# Mutations in a minibinder against a DUF1611 domain-containing protein

The target was a DUF1611 domain-containing protein from Calditrichota.

Target sequence: MKRRIIIHTDTPLKKVNSKIECELIRYLNSEIIGIIDTGNAGKTVEEVLGFGGEIPIASSLDEFLTQKPNYLLIGASSFKGTFPMEWYPMIIKALQMRVHILNGLHQPLSSLAEFDLLAKKYKANIVDLRERGDKPVKYRNLTKNIQAKKVLMAGSNENSGELSTTLELIDMIHKKGISADWIPTGLSSRLIKGKGFIAESLIGDLISGYIESDLIERDQKFEYLFVEGQGSVNDPIKAGTMMGILHGTKPDAVILCHKVSKANDLKGITDAHENYNQLLKQINCAPIIGLSLNTALLSQTEAEEIVQSAANQMNIPVVDPLRTDLSGLLDAVKSIEKL

Starting binder sequence: MINILTAVAAILGGAGKATGWMSPEDLKHLDKIYKKLKAALDDEEKKKALEKQRKDFIKQLEKYMKAAEKKAKKEGDKAFQKLYKAVKELLKEA

Modelled complex:
């Protein structure tokens, strides 16, 4: 019932390089009971990241077995193209102890017969998170009939904070008694929501149809639907995925997410906003109604200053979803008009 | 019998990436063992016959493992050494 998850990191856990792990530690905190990370063994997550609490970090799965984990997450942030042989002992041990595997690699473990057979023997489950089990969903151009107001969180750059913006905003909306739901589109968000698809793992032609289907399924139940963006239309690696999400959503409003690289970079922020807004105009997409800044590289004071400076200059709400008040952004969301 | 099949498959998968730990002849012999065990999983009579040969399969697998583990130790391949330790533990339950 309740998950007790151990996260295996392929590289040492770091605030700036462990996006998925940080998202899970922040938004799935009560279900994460340990981290396997030899580089930080003996520390807590709080000591390494500055948040997340007293979750222990150790060098092996064995050190957590007395805490009765039921899931091991592997390959969440791995760049490896093939399944690493050095992970075999850990996976074999997990399956022997009936610790279920959550596999974030692009290569499914089901392609390795030894793990399927071992899982059967010990009655453990292997979940290949990037695999689809359902038949393809084609785009039907039905989003115009959706009554819910649709808000897209779109990134201007890498690690811009689409998920954090979505989750902090939906938490605030729910606390005010307003009906809203959100559409997960990534690995960490699928685990946090407990369901969904990973947009980058779909054939590109299918992305818009899957987004549309998820919106239709939730329509009439919620006043607002938030869609998590993935990457940016400016990113040559992820632009195709983001365009599929954008067209599948046909949002009534866009919240632009942007990672601030250095203190006092107001020009970087205003340029990102102007450039993205021009793109949205070219495709007749709804306007940007607010800006959400990822200021993780800045001090608290620097973050507050740049958020305020951008807000003063741009005449739309500007927030940091983890560090500043979101009420102005929520007000903008509540002012959206269906077209 | 599933433990033995899994052990052979793990070695074949691992050895496919690690050059030089096992001879081509040893890999061919392991592949033959794999195919026999896999074919027996869906055939109860073959499964019973291979249960009588269980100790022989384990001994053959241990022979190949000792030579490959020795080379991996000599050349400092800790990942391959850890794989073979896990396979040994798996085989204790066979």
């Amino acid at each position: 019932m309740k998950r007790r998850i151990i996260i295996h990191t392929d590289t040492p856990l770091k605030k700036v390089n462990s996006k998925i792990e940080c998202e899970l530690i922040r938004y799935l905190n009560s279900e994460i009971i340990g981290i396997i990370d030899t580089g930080n063994a003996g520390k807590t997550v709080e000591e390494v990241l500055g948040f997340g609490g007293e979750i222990p970090i150790a060098s092996s799965l064995d050190e957590f077995l007395t805490q009765k984990p039921n899931y091991l997450l592997i390959g969440a942030s791995s760049f490896k193209g093939t399944f690493p042989m050095e992970w075999y002992p850990m996976i074999i041990k997990a399956l022997q102890m009936r610790v279920h595997i959550l596999n974030g690699l692009h290569q499914p473990l089901s392609s390795l017969a030894e793990f399927d057979l071992l899982a059967k023997k010990y009655k453990a489950n292997i979940v290949d998170l990037r695999e689809r089990g359902d038949k393809p969903v084609k785009y039907r151009n039905l989003t115009k009939n959706i009554q819910a107001k649709k808000v897209l969180m779109a990134g201007s750059n890498e690690n811009s904070g689409e998920l954090s913006t979505t989750l902090e905003l939906i938490d605030m909306i729910h606390k005010k008694g307003i009906s809203a739901d959100w559409i997960p589109t990534g690995l960490s968000s699928r685990l946090i929501k407990g369901k969904g698809f990973i947009a980058e793992s779909l054939i590109g032609d299918l992305i818009s149809g899957y987004i549309e289907s998820d919106l239709i399924e939730r329509d009439q139940k919620f006043e607002y639907l938030f869609v998590e963006g993935q990457g940016s239309v400016n990113d040559p690696i992820k632009a195709g995925t983001m365009m599929g999400i954008l067209h599948g959503t046909k949002p009534d409003a866009v919240i632009l997410c942007h990672k601030v690289s250095k203190a006092n970079d107001l020009k970087g922020i205003t340029d990102a906003h102007e450039n993205y807004n021009q793109l949205l105009k070219q495709i007749n997409c709804a306007p940007i109604i607010g800006l959400s800044l990822n200021t993780a590289l800045l001090s608290q004071t620097e973050a507050e200053e740049i958020v305020q400076s951008a807000a003063n200059q741009m005449n739309i709400p500007v927030v940091d979803p983890l560090r500043t008040d979101l009420s102005g952004l929520l007000d903008a969301v509540k002012s959206i008009e269906k077209l | 019998m599933i433990n033995i099949l899994t052990a052979v498959a793990a070695i074949l998968g691992g050895a496919g990436k690690a050059t030089g730990w096992m001879s081509p002849e040893d890999l061919k012999h392991l592949d033959k063992i794999y195919k026999k065990l896999k074919a027996a999983l869906d055939d109860e009579e073959k499964k019973k016959a291979l249960e009588k040969q269980r100790k022989d399969f384990i001994k053959q697998l241990e022979k190949y493992m000792k030579a490959a583990e020795k080379k991996a130790k000599k050349e400092g391949d800790k990942a391959f050494q850890k794989l073979y330790k896990a396979v040994k533990e798996l085989l204790k339950e066979a």

All structures and outcomes were computed rather than measured, with each effect judged by comparing how predicted interfaces scored.

## Ala9 to Lys and Phe80 to Ile

Predicted affinity fell when the binder's Ala9 was changed to Lys and Phe80 to Ile. Ala9, in helix 1, had rested against target Glu114, and Phe80, in helix 4, against target Met85. A lysine might have paired with the glutamate, but the model could not place the mutant reliably, and neither mutation could be blamed alone. The starting design remained the incumbent, the best design so far.

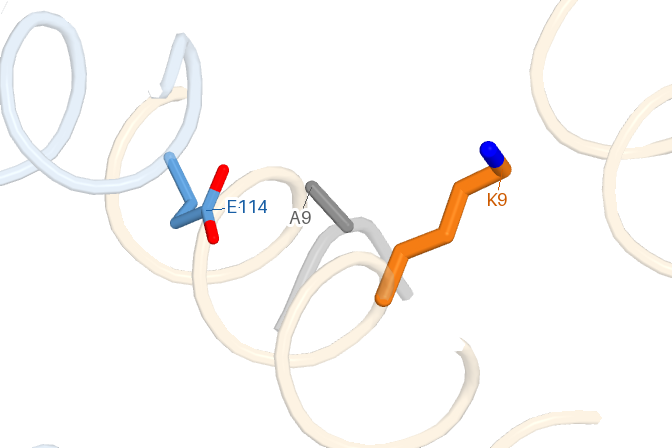
Ala9 to Lys, laid onto the earlier pose near target Glu114, with the old side chain gray, the new one orange and the target blue. Each close-up shows one of several predicted models, with close polar atoms joined by dashes; the text counts only contacts that most of the models share.

## Ala10 to Ile and Lys82 to Gln

With Ala10 to Ile and Lys82 to Gln, the modelled interface improved, and this mutant became the incumbent. Ala10 had touched target Tyr88, whereas Ile10 lay against target Ala113 and Glu114 in a shifted pose. Binder residue 82 only grazed target Pro89 in either form, so the added hydrophobic surface of Ile10 was the likelier cause, although it was not tested alone.

The shift brought binder Ile4, Thr6 and Ala7 against target Lys121, Leu117 and Glu114, respectively. In exchange, binder Ile2 left target Leu117, Ala9 left target Glu114, and Asn3 lost its hydrogen bond to target Lys121.

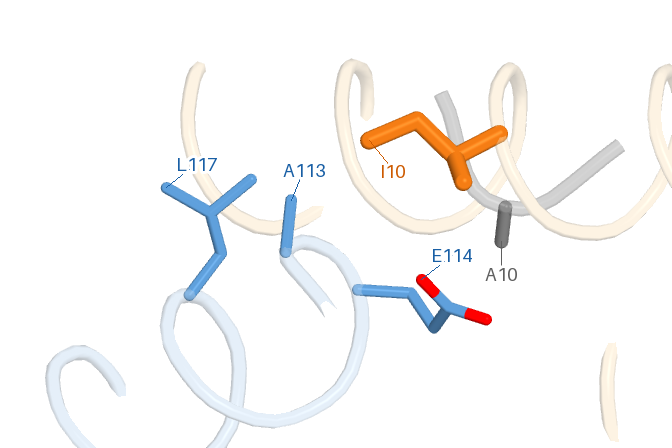
Ala10 to Ile beside target Ala113, Glu114 and Leu117, with the old binder laid onto the new pose.

## Ala7 to Val and Glu93 to Lys

The mutant carrying Ala7 to Val and Glu93 to Lys was far less likely to bind, by the model, and was discarded. In the incumbent, Ala7 sat against target Glu114 and Leu118, while Glu93, near the end of helix 4, formed hydrogen bonds with target Gln96 and Tyr122. Lysine reverses the charge and cannot accept such bonds, a plausible cause, but the mutant had no dependable pose to confirm it.

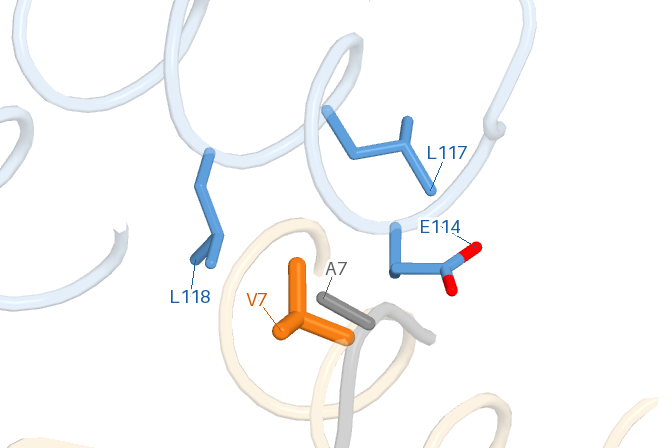
Ala7 to Val, laid onto the earlier pose, with target Glu114, Leu117 and Leu118.

## Ile11 to Thr

Changing Ile11 to Thr made predicted affinity fall steeply. This helix 1 isoleucine had packed against target Glu114, and without it the binder's placement became uncertain. Threonine keeps the branched shape but is smaller and more polar, suggesting that the position needed nonpolar bulk. Even a glutamate offers methylene groups for such packing. Ile11 stayed.

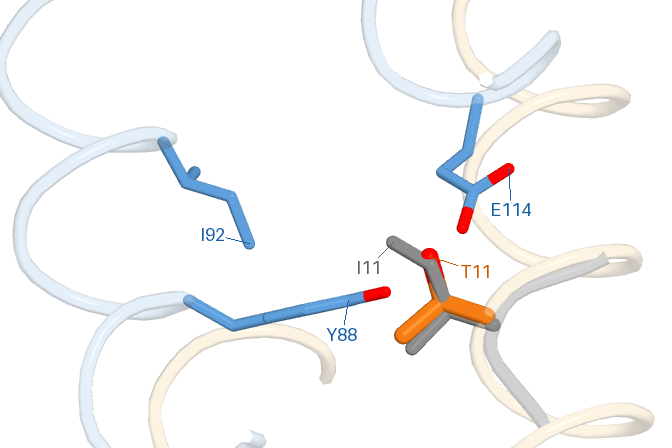
Ile11 to Thr, laid onto the earlier pose, with target Tyr88, Ile92 and Glu114.

## Ala79 to Leu and Glu93 to Asp

Ala79 to Leu and Glu93 to Asp, both in helix 4, left predicted affinity about the same, and the incumbent stood. Leu79 met target Glu86 as alanine had. The shorter Asp93 kept the hydrogen bond and packing with target Tyr122 but lost the bond to target Gln96. That bond therefore seemed dispensable, unless the leucine had offset its loss.

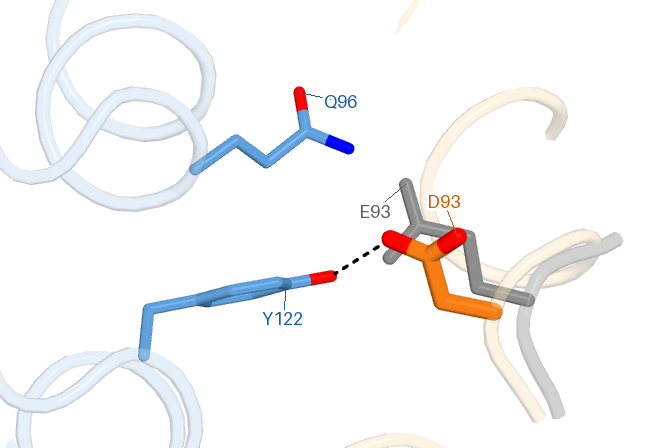
Glu93 to Asp with target Gln96 and Tyr122.

## Ile4 to Gln and Ala7 to Val

Combining Ile4 to Gln with Ala7 to Val gave a mutant that was inferior by the score and was dropped. Ile4 had leaned on target Lys121, and Ala7 on target Glu114 and Leu118. Polar glutamine may have been a poorer partner for the lysine's hydrocarbon stem, but no trustworthy pose emerged, and the two effects could not be separated.

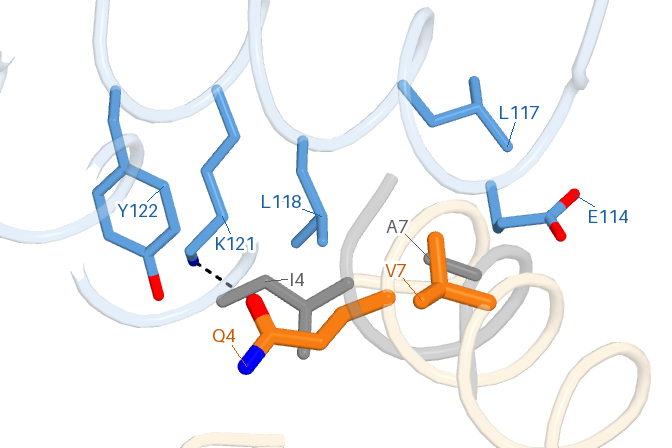
Ala7 to Val and Ile4 to Gln with target Glu114, Leu117, Leu118, Lys121 and Tyr122.

## Ala7 to Val and Phe80 to Gln

Pairing Ala7 to Val with Phe80 to Gln was expected to enhance affinity, and both mutations entered the incumbent. Val7 gave up alanine's contacts with target Glu114 and Leu118 and found no consistent partner, while Gln80 still touched target Met85. The pose moved, bringing binder Ile2 against target Leu117 and Lys121 and restoring the hydrogen bond from binder Asn3 to that lysine. Binder Ile4, Thr6 and Ile10 parted from target Lys121, Leu117 and Ala113, respectively.

Contacts at the mutated sites did not explain the gain. Val7 was evidently tolerable, however, so its earlier setbacks probably depended on the accompanying mutations.

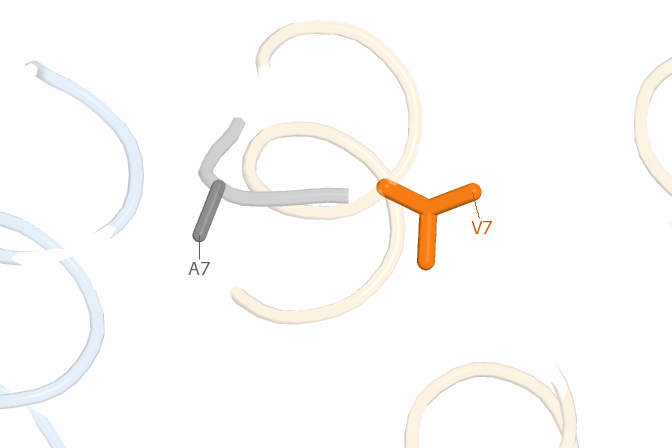
Ala7 to Val, with the old binder laid onto the new pose and no target residue close enough to draw.

## Lys47 to Leu

The modelled interface deteriorated on changing Lys47 to Leu, and the lysine was retained. Neither side chain at this helix 3 position made lasting contact with the target, so the contacts offered no explanation.

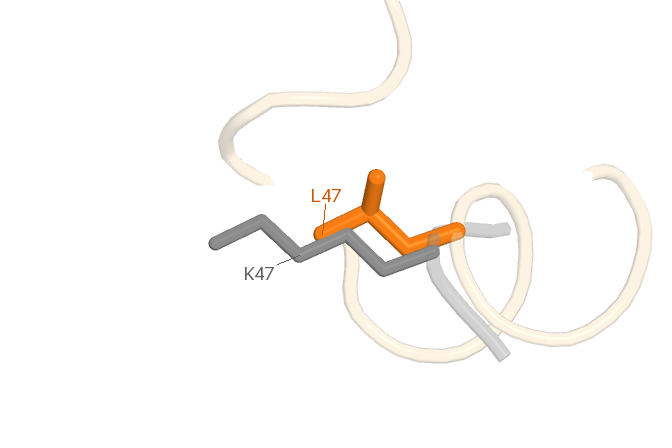
Lys47 to Leu, with no target residue near enough to show.

## Leu83 to His and Leu90 to Gln

Leu83 to His together with Leu90 to Gln was expected to reduce affinity greatly, and neither was kept. These helix 4 leucines had covered a hydrophobic patch, Leu83 on target Tyr88 and Leu90 on target Ile92 and Leu118. The model found no convincing arrangement for the mutant. Burying polar groups there probably carried a cost, though either mutation could have dominated.

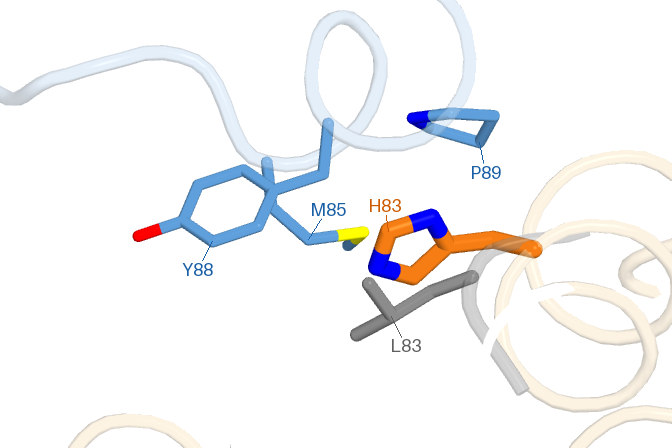
Leu83 to His, laid onto the earlier pose, with target Met85, Tyr88 and Pro89.

## Leu41 to Tyr

Leu41 to Tyr made the design less likely to bind, by the model, and was rejected. From helix 2, leucine had only brushed target Leu117, whereas tyrosine packed against it. The closer contact did not account for the loss; perhaps the larger ring fitted less well among the binder's own helices.

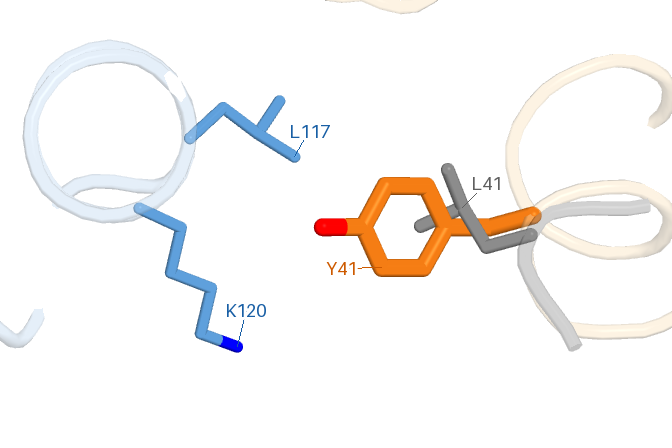
Leu41 to Tyr with target Leu117 and Lys120.

## Asn3 to Trp

After the mutation of Asn3 to Trp, predicted affinity fell sharply. Asn3, near the start of helix 1, had both touched target Lys121 and hydrogen-bonded to it. Tryptophan is much bulkier and lacks the amide oxygen that can accept a bond from lysine. Either difference might explain why the mutant lacked a well-defined pose. The incumbent was unchanged.

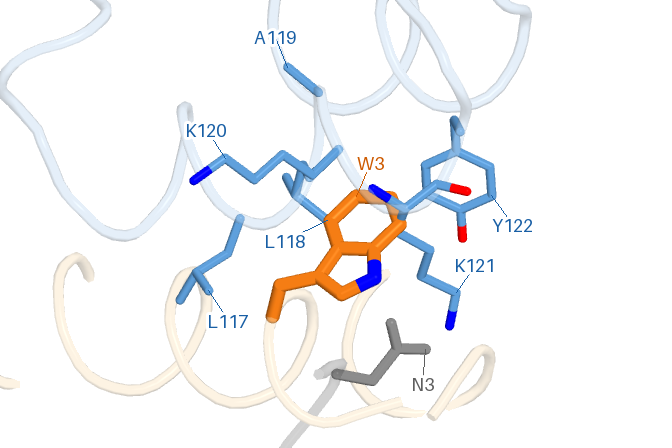
Asn3 to Trp, laid onto the earlier pose, with target residues Leu117 through Tyr122.

## Asn3 to Arg and Leu83 to Ile

The mutant with Asn3 to Arg and Leu83 to Ile was far inferior by the score and was set aside. Its binding geometry was unresolved, but arginine would have put a long, positive side chain where Asn3 had bonded to the positive target Lys121. Isoleucine, branching nearer the backbone than leucine, might also have disturbed the fit against target Tyr88.

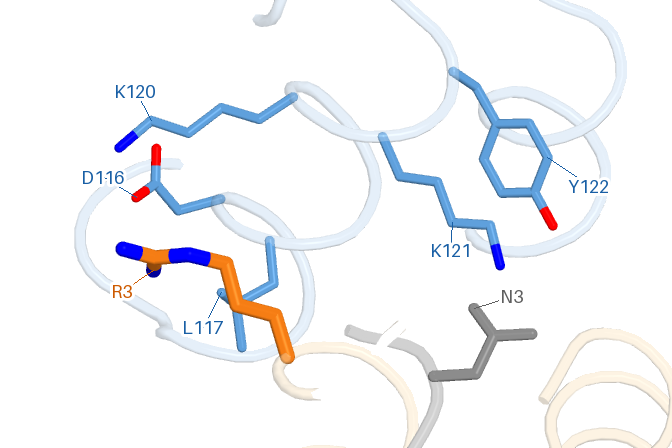
Asn3 to Arg, laid onto the earlier pose, with target Asp116, Leu117, Lys120, Lys121 and Tyr122.

## Leu5 to Lys and Ala86 to Pro

With Leu5 to Lys and Ala86 to Pro, the modelled interface deteriorated severely, and the incumbent held. Leu5 had lain against target Leu117 and Ala86 against target Pro89, but the mutant could not be positioned with confidence. A charge beside the target's leucine and a helix-disrupting proline within helix 4 were both plausible causes.

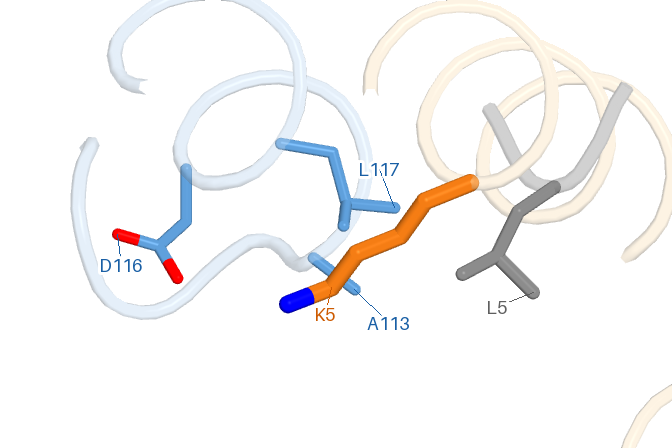
Leu5 to Lys, laid onto the earlier pose, with target Ala113, Asp116 and Leu117.

## Ala15 to Val and Glu93 to Met

Ala15 to Val and Glu93 to Met left the design much less likely to bind, by the model, and were not adopted. Ala15, in helix 1, had nestled against target Tyr88, and Glu93 had hydrogen-bonded to target Tyr122. Valine may have crowded the first site, and methionine removed the carboxylate from the second. Without a reliable pose or single mutants, their shares remained unknown.

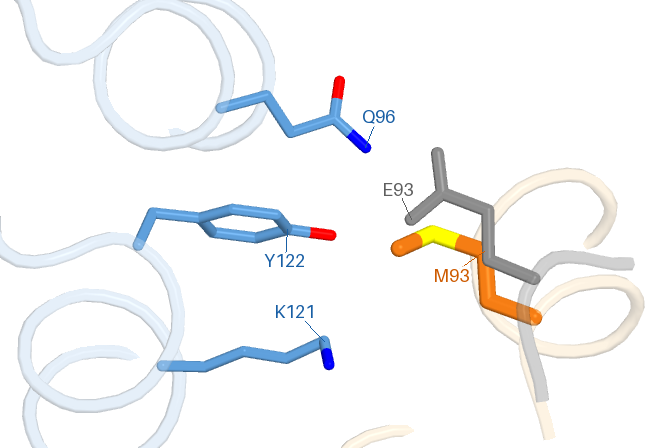
Glu93 to Met with target Gln96, Lys121 and Tyr122.

## Leu41 to Val and Gln82 to Met

The combination of Leu41 to Val and Gln82 to Met was expected to reduce affinity and went no further. The shorter Val41 lost the light touch on target Leu117, while Met82 skimmed target Pro89 as glutamine had. Alongside the tyrosine result, this hinted that leucine's size suited position 41, although Met82 could have contributed.

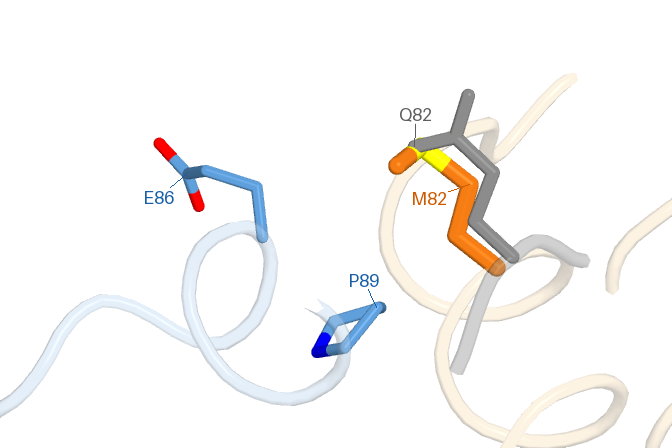
Gln82 to Met with target Glu86 and Pro89.

## Asn3 to Tyr and Ala9 to Asn

Mutating Asn3 to Tyr and Ala9 to Asn brought a large fall in predicted affinity, so the incumbent remained. Asn3 had bonded to target Lys121 and Ala9 had adjoined target Glu114; the mutant's contacts were too uncertain to read. Every mutant with a larger residue 3 had fared badly, suggesting limited room, but the polar Asn9 might also have been unfavorable.

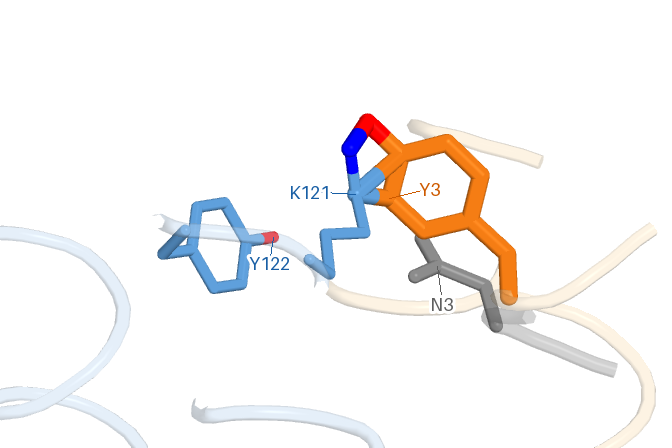
Asn3 to Tyr with target Lys121 and Tyr122.

## Thr6 to Val

Thr6 to Val made predicted affinity rise greatly, and the mutant became the incumbent. Thr6 had contacted target Glu114 and Leu118, whereas Val6 settled on target Leu117. In the shifted pose, binder Val7 gained target Glu114 and Leu117, and binder Ile4 returned to target Lys121. Binder Ile2 left target Leu117 and Lys121, and Asn3 lost its hydrogen bond to the latter.

Valine has nearly the shape of threonine, with a methyl in place of the hydroxyl. A more uniformly nonpolar face probably let helix 1 seat better around target Leu117. The Asn3 bond was evidently not essential in this pose.

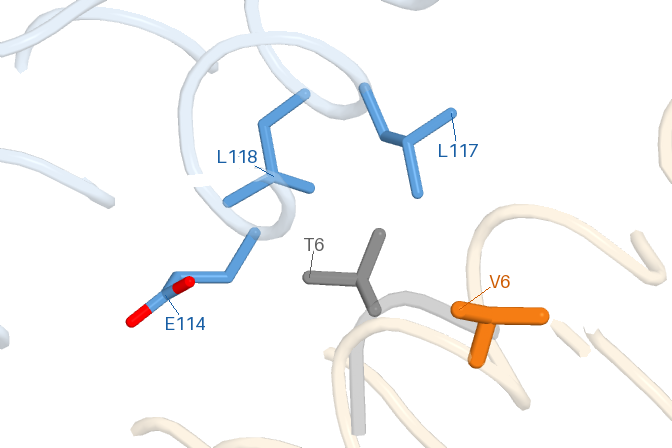
Thr6 to Val with target Glu114, Leu117 and Leu118.

## The final design

The best design overall carried Thr6 to Val, Ala7 to Val, Ala10 to Ile, Phe80 to Gln and Lys82 to Gln. It was far superior to the start by the score, and its interface was predicted with confidence.

Final binder sequence: MINILVVVAIILGGAGKATGWMSPEDLKHLDKIYKKLKAALDDEEKKKALEKQRKDFIKQLEKYMKAAEKKAKKEGDKAQQQLYKAVKELLKEA

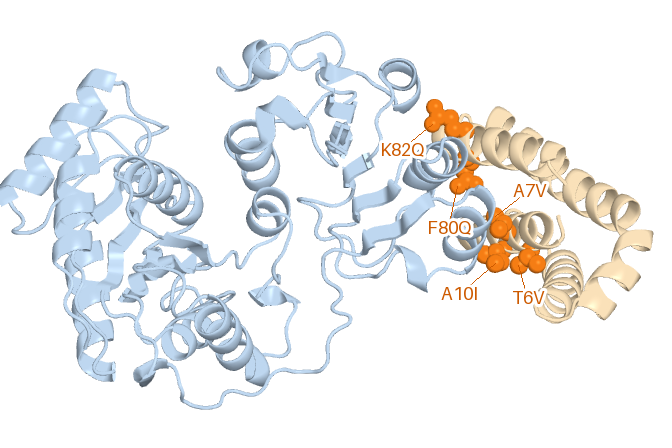
The whole final complex, with the target pale blue, the binder pale orange and the side chains that differ from the start as orange spheres.

## What the predictions favored

The predictions favored a largely nonpolar face, built from binder helices 1 and 4, against a helical site on the target. In helix 1, this meant branched aliphatic side chains: Ile4 on target Lys121, Val6 on target Leu117, Val7 on target Glu114, Leu117 and Leu118, Ile10 on target Ala113 and Glu114, and Ile11 on target Tyr88. The clearest evidence came from positions 6 and 11, where single mutations favored a hydrocarbon side chain over threonine. A small Ala15 met target Met85, and Leu41 reached target Leu117 from helix 2.

In helix 4, where the evidence came from paired mutations, the favored design kept Leu83 on target Met85 and Tyr88, Ala86 on target Pro89, and Leu90 on target Ile92. An acidic residue 93 supplied the polar anchor: glutamate bonded to target Gln96 and Tyr122, and aspartate appeared to be tolerated.

The predictions argued against bulky residues at binder position 3, threonine at 6 or 11, tyrosine at 41 and leucine at 47. Less conclusively, they also disfavored polar or charged replacements at 4, 5, 9, 83 and 90, proline at 86, and loss of the carboxylate at 93.